How does an antibody grip a surface where aromatic rings and leucines lie among charged side chains, small polar groups and exposed backbone? It must cover the greasy patches while replacing the hydrogen bonds that the polar groups would otherwise make with water. That is the problem posed by this site on the probable endopeptidase p60 from Clavibacter sp.

Target sequence: MAFAKKQVLARKPYVWGDEGPNTFDCSGLVYAAYRSAGLGWPNWDRLNSSLYFSYTKHVPLSQLEPGDLLFYSYKGTVNTIHHISIYAGNGMMWEANSKDKGLLFSNIYSVKGLMPYGGRV

Starting antibody Fv: VH: EVQLVESGGDLVKPGGSLKLSCAASRFTIKGQVFSWVRQTPDKRLEWVATIAPSDDVLYYPDSVKGRFTISRDNAKNTLYLQMSSLRSEDTAMYYCAREKNTALQYWGQGTSVTVSS VL: DVVMTQTPLSLPVSLGDQASISCRSSQSLLDYDGQTFLHWYLQKPGQSPKVLMYKVSKRASGVSDRFSGSGSGTDFTLKISRVEAEDLGVYFCSQNLGINRTFGAGTKLELK

Structure prediction before any mutation:
Amino acid sequence: MAFAKKQVLARKPYVWGDEGPNTFDCSGLVYAAYRSAGLGWPNWDRLNSSLYFSYTKHVPLSQLEPGDLLFYSYKGTVNTIHHISIYAGNGMMWEANSKDKGLLFSNIYSVKGLMPYGGRV
Amino acid sequence: EVQLVESGGDLVKPGGSLKLSCAASRFTIKGQVFSWVRQTPDKRLEWVATIAPSDDVLYYPDSVKGRFTISRDNAKNTLYLQMSSLRSEDTAMYYCAREKNTALQYWGQGTSVTVSS
Amino acid sequence: DVVMTQTPLSLPVSLGDQASISCRSSQSLLDYDGQTFLHWYLQKPGQSPKVLMYKVSKRASGVSDRFSGSGSGTDFTLKISRVEAEDLGVYFCSQNLGINRTFGAGTKLELK
């Protein structure tokens, strides 16, 4: 969590396909944040948003804890997941949104298509 | 370099069971993504199981769901495929493979399973 | 399931020829993170499959720069600039946009 907050406060830009240290996309921020904290899986390779959904344990939104992943889809299906973020608690998330918006601390409903399950790494 | 060696393939009768092993060397399997892929006699490749970084997140196609179980023993650095209720269409060469950068980057040599009366 | 269609199924060549193998998917393999989940495997006679290319155009370790991959969306091509004997075998394209991985039927590259 602290890593993602630091990147948002430094106003680091979104770049599609990047995972830091200077630019991120949505799944790249997740990878970098967990790696920087020494968390996640041993020998973890970078994943995309759909694979993070497939490879994490699914948690109902009512049982989210800070650090859990949130997923956003066009059709409620894994293959239409278009965005991923890190739950920060209290209905808020850390995200790398788009080139125009960058890294943000946002309400979890501010992006369309929130899936009913988060992912626990 | 990474090595994967499958074993346990055999001739079994329909309805039988078989447990395949995939021994890994030169890397630790814990937290890695692995799949079993089979090659049927017509040489087509078919995915049959995936284990996620967590040992309890498992995926199967409908053709084998409920009959096959992928697992790993991290202490033995070995991946398994438990097969039950075997059918003639399960006859194939079975490969284990490690996913990296979304592709199956490392494949074993395969172990042959034949299901026949 | 995503259907992968390879053409041709058999490709007779002479050593030194250029070769081109087509793969078409029944739906786009581009995810919304900008990654395209199309991979190529080569199975030489008597061997297991081995990764050749991943994510369309990235060569696996030890793969000659005679191999190049291209394409986007649903249409993909593997090219061999100068066929050598070591290139003979069956080429499979594969996708794993979600968890359900599927493969093409294969293209056998063989001598005329």

Every verdict on binding here is computed from a predicted structure, so neither structures nor outcomes are measurements. Numbering is sequential along each chain. Antibody residues are marked heavy or light, and all others belong to the target. Each mutant is built on, and compared with, the best design so far, called the incumbent.

Weaker or stronger: the mutant with heavy glutamate 99 to glutamine and light isoleucine 99 to valine?

Stronger, by prediction, and it becomes the incumbent. Heavy Gln99 keeps the hydrogen bond to Tyr55 and also rests against that residue, perhaps because a neutral amide is easier to bury than a carboxylate. Light Val99 retreats from Ser54 and Tyr55, while light Phe37 gains contact with Leu47 and Leu51. Either substitution could be responsible.

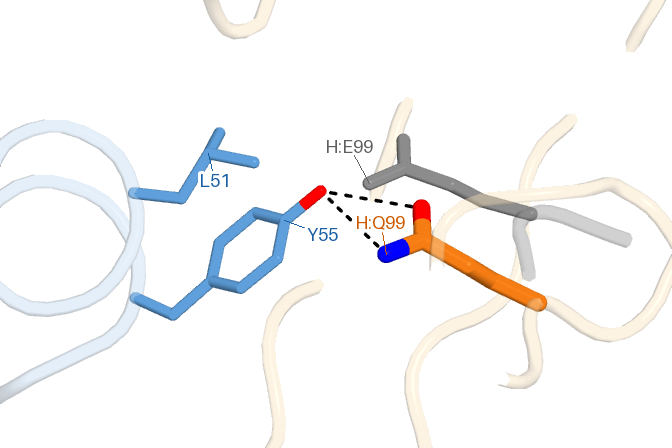
Heavy glutamate 99 to glutamine beside Leu51 and Tyr55, with the old side chain gray, the new one orange and target residues blue. Here and below, any dashes link polar atoms that lie close in one sampled model; some don't hold up in repeat predictions, and the text doesn't count them.

I only have budget for mutants that improve binding. Does heavy alanine 52 to proline with light valine 99 to isoleucine qualify?

It doesn't; predicted binding is about flat, and the incumbent stays. Heavy Pro52 meets Tyr55 as alanine did, and light Ile99 regains contact with that tyrosine, without evident net benefit.

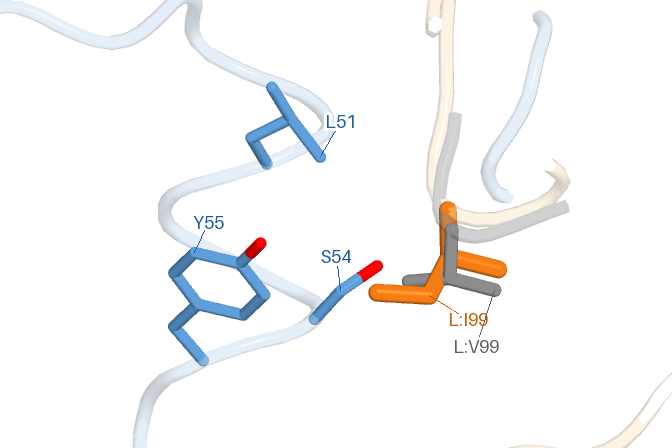
Light valine 99 to isoleucine, with Leu51, Ser54 and Tyr55.

How would you characterise the impact of heavy threonine 102 to tryptophan and light aspartate 31 to valine on the bound state?

The modelled bound state is greatly destabilised. No reliable pose emerges, so only the old contacts offer clues. Heavy Thr102 grazes Asp45, Arg46, Leu47 and Leu51, where an indole may not fit, and valine cannot reproduce the side-chain hydrogen bond from light Asp31 to Asn48.

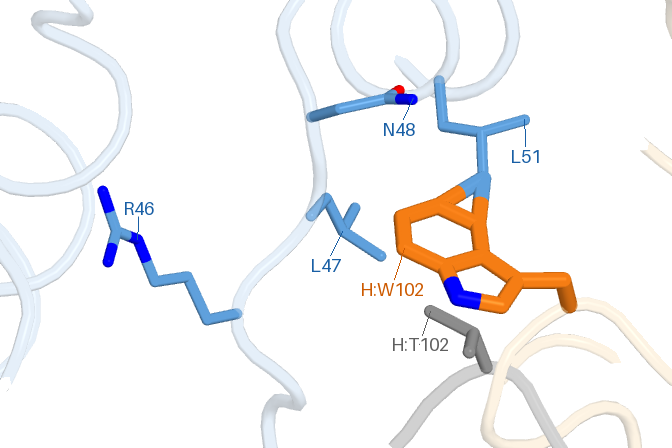
Heavy threonine 102 to tryptophan, with Arg46, Leu47, Asn48 and Leu51.

Is binding lost with heavy alanine 52 to aspartate, light tyrosine 32 to histidine and light glutamine 35 to aspartate?

Yes, predicted binding declines steeply, and the antibody cannot be placed with confidence. Charge beside Tyr55, where heavy Ala52 sat, may be costly, as may disturbing the contacts of light Tyr32 with Tyr74, Thr80 and His82. The three effects cannot be separated.

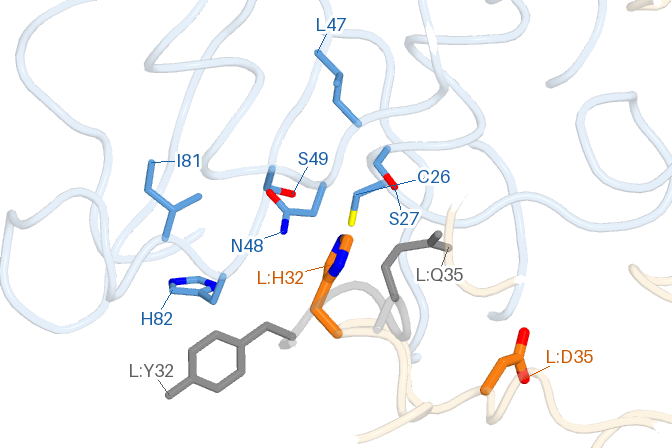
Light tyrosine 32 to histidine and glutamine 35 to aspartate, with Ser27, Asn48, Ser49 and His82.

Is the mutant with heavy valine 57 to leucine and heavy threonine 102 to phenylalanine a stronger binder than the incumbent?

No, it is predicted to be far weaker, and its pose is uncertain. Both original residues only brush the target. A second setback with an aromatic at heavy 102 suggests limited room there, although heavy Leu57 may contribute.

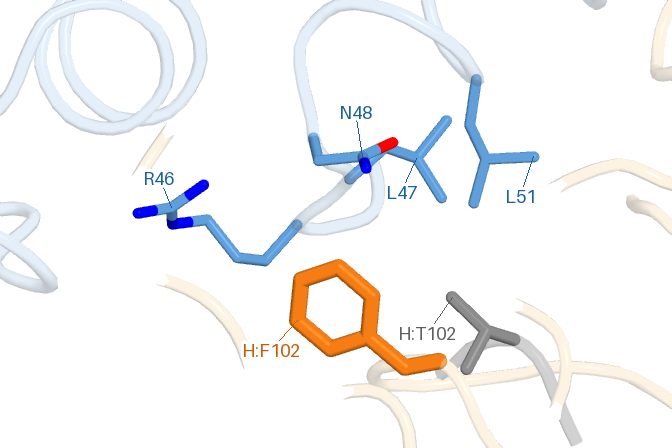
Heavy threonine 102 to phenylalanine, with Arg46, Leu47, Asn48 and Leu51.

Weaker or stronger: the antibody with light tyrosine 32 to valine and light asparagine 96 to threonine?

Weaker, as computed. In the first light-chain binding loop, Val32 still touches His82 but gives up Tyr74, Thr80 and a backbone hydrogen bond to Trp16. Light 96 remains marginal beside Leu51, so those losses seem the likelier cause.

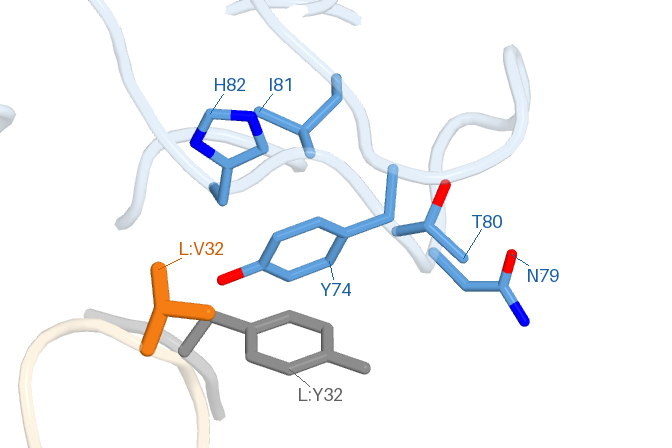
Light tyrosine 32 to valine, with Tyr74, Thr80 and His82.

On a budget reserved for improvements, does light glycine 34 to asparagine with light phenylalanine 37 to isoleucine qualify?

It doesn't; predicted binding goes down. Light Phe37 spans Leu47, Asn48 and Leu51, whereas isoleucine scarcely reaches Asn48, plausibly leaving the leucines uncovered. Light Asn34 settles against Trp16, but light Leu30 and light Tyr32 lose their interactions with it.

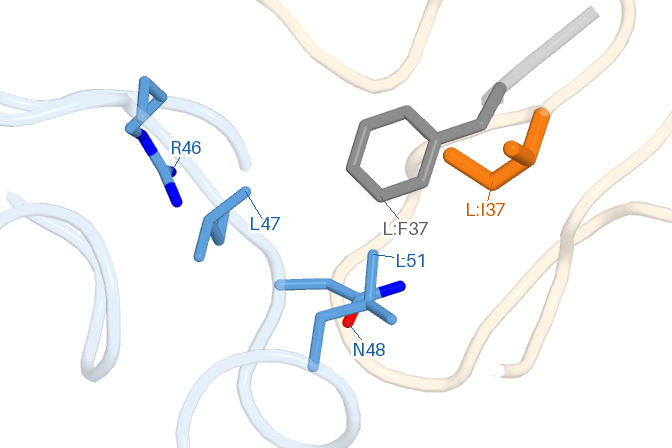
Light phenylalanine 37 to isoleucine, with Leu47, Asn48 and Leu51.

What do light aspartate 33 to tryptophan and light asparagine 96 to glutamine do to the bound state?

They destabilise it in the model. Light Asp33 hydrogen-bonds to both the side chain and backbone of Ser49. Tryptophan trades these bonds for contact with Ser49 and His82 and a backbone bond to Trp16. Even with light Gln96 now bonding to Tyr55, the exchange appears unfavourable.

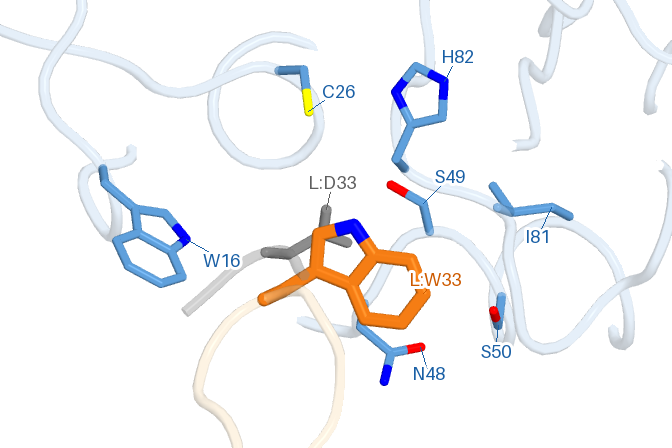
Light aspartate 33 to tryptophan, with Trp16, Asn48, Ser49 and His82.

Is binding lost with light tyrosine 32 to glycine and light valine 99 to isoleucine?

Yes, computed binding declines. Light Gly32 finds a backbone-to-backbone hydrogen bond with Asn79 but forfeits the ring's contacts and the bond to Trp16. Its neighbours also lose contacts, suggesting a loosened loop, which the return of light Ile99 to Ser54 and Tyr55 does not offset.

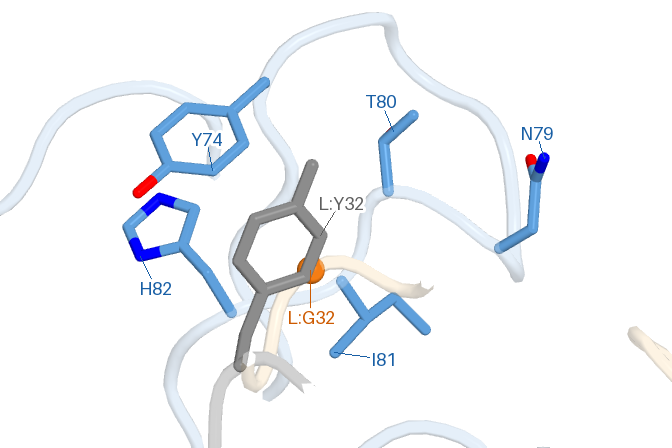
Light tyrosine 32 to glycine, with Tyr74, Asn79, Thr80 and His82.

Does light tyrosine 32 to serine with light glutamine 35 to leucine give a stronger binder than the incumbent?

No, the two are predicted to be roughly equivalent, so neither substitution is kept. Unlike valine or glycine, light Ser32 preserves the backbone bond to Trp16 and adds a hydrogen bond to the Ile81 backbone, possibly compensating for the missing ring. Light Leu35 lies against Arg46 and Asn48.

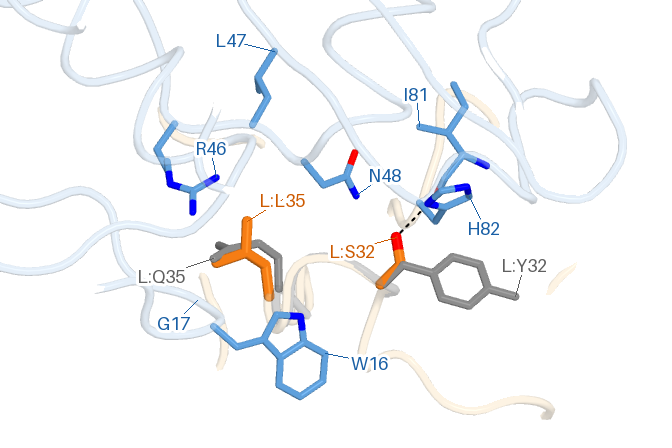
Light tyrosine 32 to serine and glutamine 35 to leucine, with Trp16, Arg46, Asn48 and Ile81.

Weaker or stronger: the mutant with heavy aspartate 56 to asparagine, light aspartate 31 to leucine and light glycine 34 to aspartate?

Far weaker, by prediction. Each substitution has a plausible cost. Heavy Asn56 loses the salt bridge to Lys57, and light Leu31 loses the hydrogen bond to Asn48. Light Asp34 bonds to the Gly17 backbone but brings its negative charge close to Asp25.

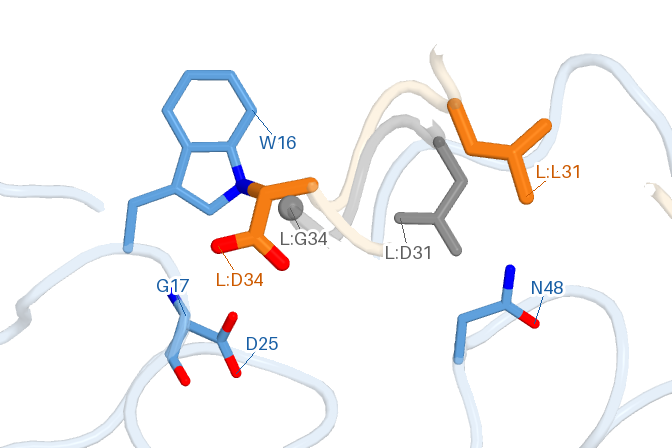
Light glycine 34 to aspartate and aspartate 31 to leucine, with Trp16, Gly17, Asp25 and Asn48.

If I can pay only for improved binding, does heavy threonine 102 to valine with light glutamine 35 to leucine qualify?

It qualifies; predicted binding goes up, and both substitutions join the incumbent. Light Leu35 presses against Arg46 and Asn48, which glutamine only skimmed. Heavy Val102 keeps threonine's shape and slight contacts while shedding a hydroxyl that may be costly to bury. The same leucine brought no net gain alongside light Ser32, so credit belongs to the pair.

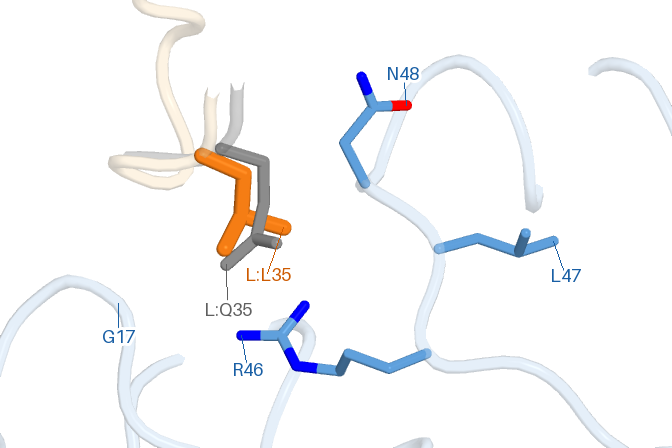
Light glutamine 35 to leucine, with Gly17, Arg46, Leu47 and Asn48.

How does the bound state respond to light aspartate 31 to serine, light leucine 97 to arginine and light glycine 98 to asparagine?

It is stabilised in the model, and this mutant becomes the incumbent. The third light-chain loop now reaches Asn79: light Arg97 hydrogen-bonds to its backbone, and light Asn98 to its side chain. These additions may outweigh the hydrogen bond lost at light 31, where serine still touches Asn48.

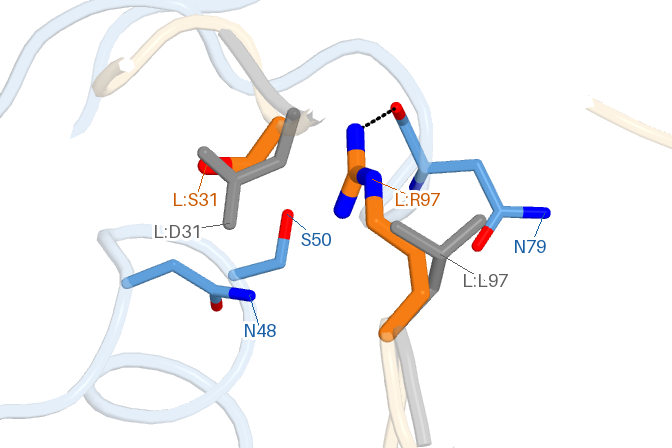
Light leucine 97 to arginine and aspartate 31 to serine, with Asn48, Ser50 and Asn79.

Is binding lost with heavy aspartate 56 to glutamate and light tyrosine 32 to serine?

No, it is predicted to be roughly preserved, and the incumbent stays. Heavy Glu56 maintains the salt bridge to Lys57. Light Ser32 again bonds to Trp16 and Ile81, supporting the idea that polar contacts can stand in for the ring.

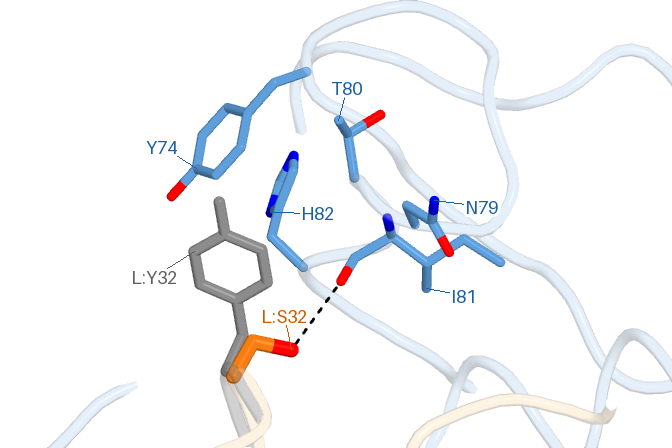
Light tyrosine 32 to serine, with Tyr74, Thr80, Ile81 and His82.

Is the mutant with heavy glycine 31 to isoleucine, heavy valine 102 to isoleucine and light aspartate 33 to glutamine stronger than the incumbent?

No, it is computed to be far weaker. Heavy Ile102 touches Asp45 but loses valine's backbone hydrogen bond to it, and light Gln33 loses the bond to Ser27. Yet the glutamine keeps its Ser49 bonds and adds one to the His82 backbone, while heavy Ile31 nestles against Trp41 and Pro42. The contacts do not explain so large a drop.

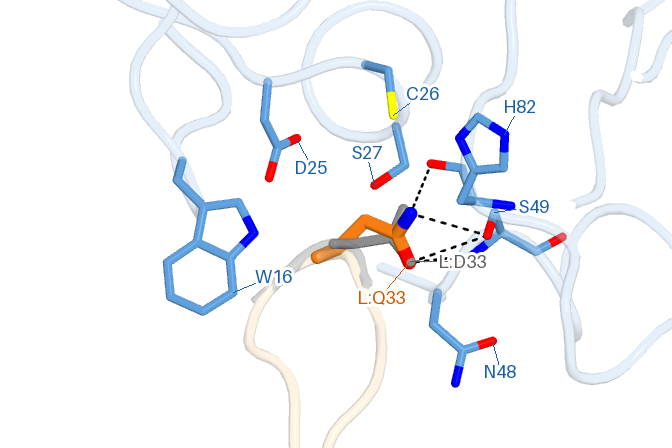
Light aspartate 33 to glutamine, with Cys26, Ser27, Asn48, Ser49 and His82.

The best design overall carries heavy Gln99 and Val102 with light Ser31, Leu35, Arg97, Asn98 and Val99. It is predicted to bind far better than the starting antibody, with moderate confidence in the modelled interface.

Its sequence: VH: EVQLVESGGDLVKPGGSLKLSCAASRFTIKGQVFSWVRQTPDKRLEWVATIAPSDDVLYYPDSVKGRFTISRDNAKNTLYLQMSSLRSEDTAMYYCARQKNVALQYWGQGTSVTVSS VL: DVVMTQTPLSLPVSLGDQASISCRSSQSLLSYDGLTFLHWYLQKPGQSPKVLMYKVSKRASGVSDRFSGSGSGTDFTLKISRVEAEDLGVYFCSQNRNVNRTFGAGTKLELK

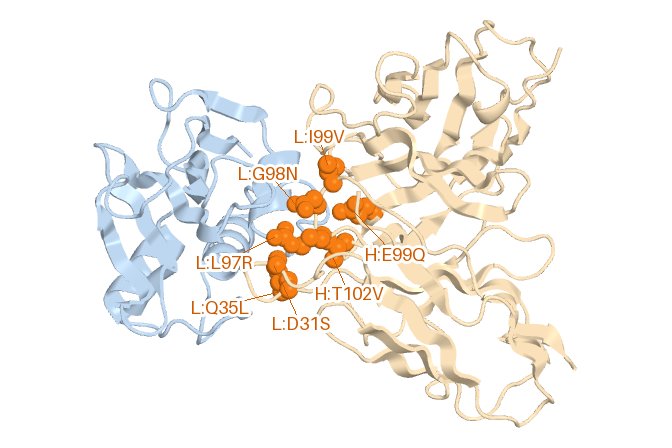
The final complex, with the target pale blue, the antibody pale orange and side chains that differ from the start as orange spheres.

What, then, does this target want? The predictions favour a heavy chain that surrounds Tyr55 with compact nonpolar residues at 33, 52 and 53 and glutamine at 99, and offers Lys57 an acid at 56. In the light chain, they favour aspartate at 33 for Ser27 and Ser49, tyrosine or serine at 32 with the backbone bond to Trp16 intact, and leucine at 35 and phenylalanine at 37 over the stretch from Arg46 to Leu51. Hydrogen-bonding side chains at light 97 and 98 extend the interface to Asn79.

Because substitutions always came in groups, the warnings are inferences. The predictions disfavour residues larger than valine or threonine at heavy 102, hydrophobic residues at light 31, bulkier replacements for light Asp33, and replacing light Gly34, especially with an acid that approaches Asp25.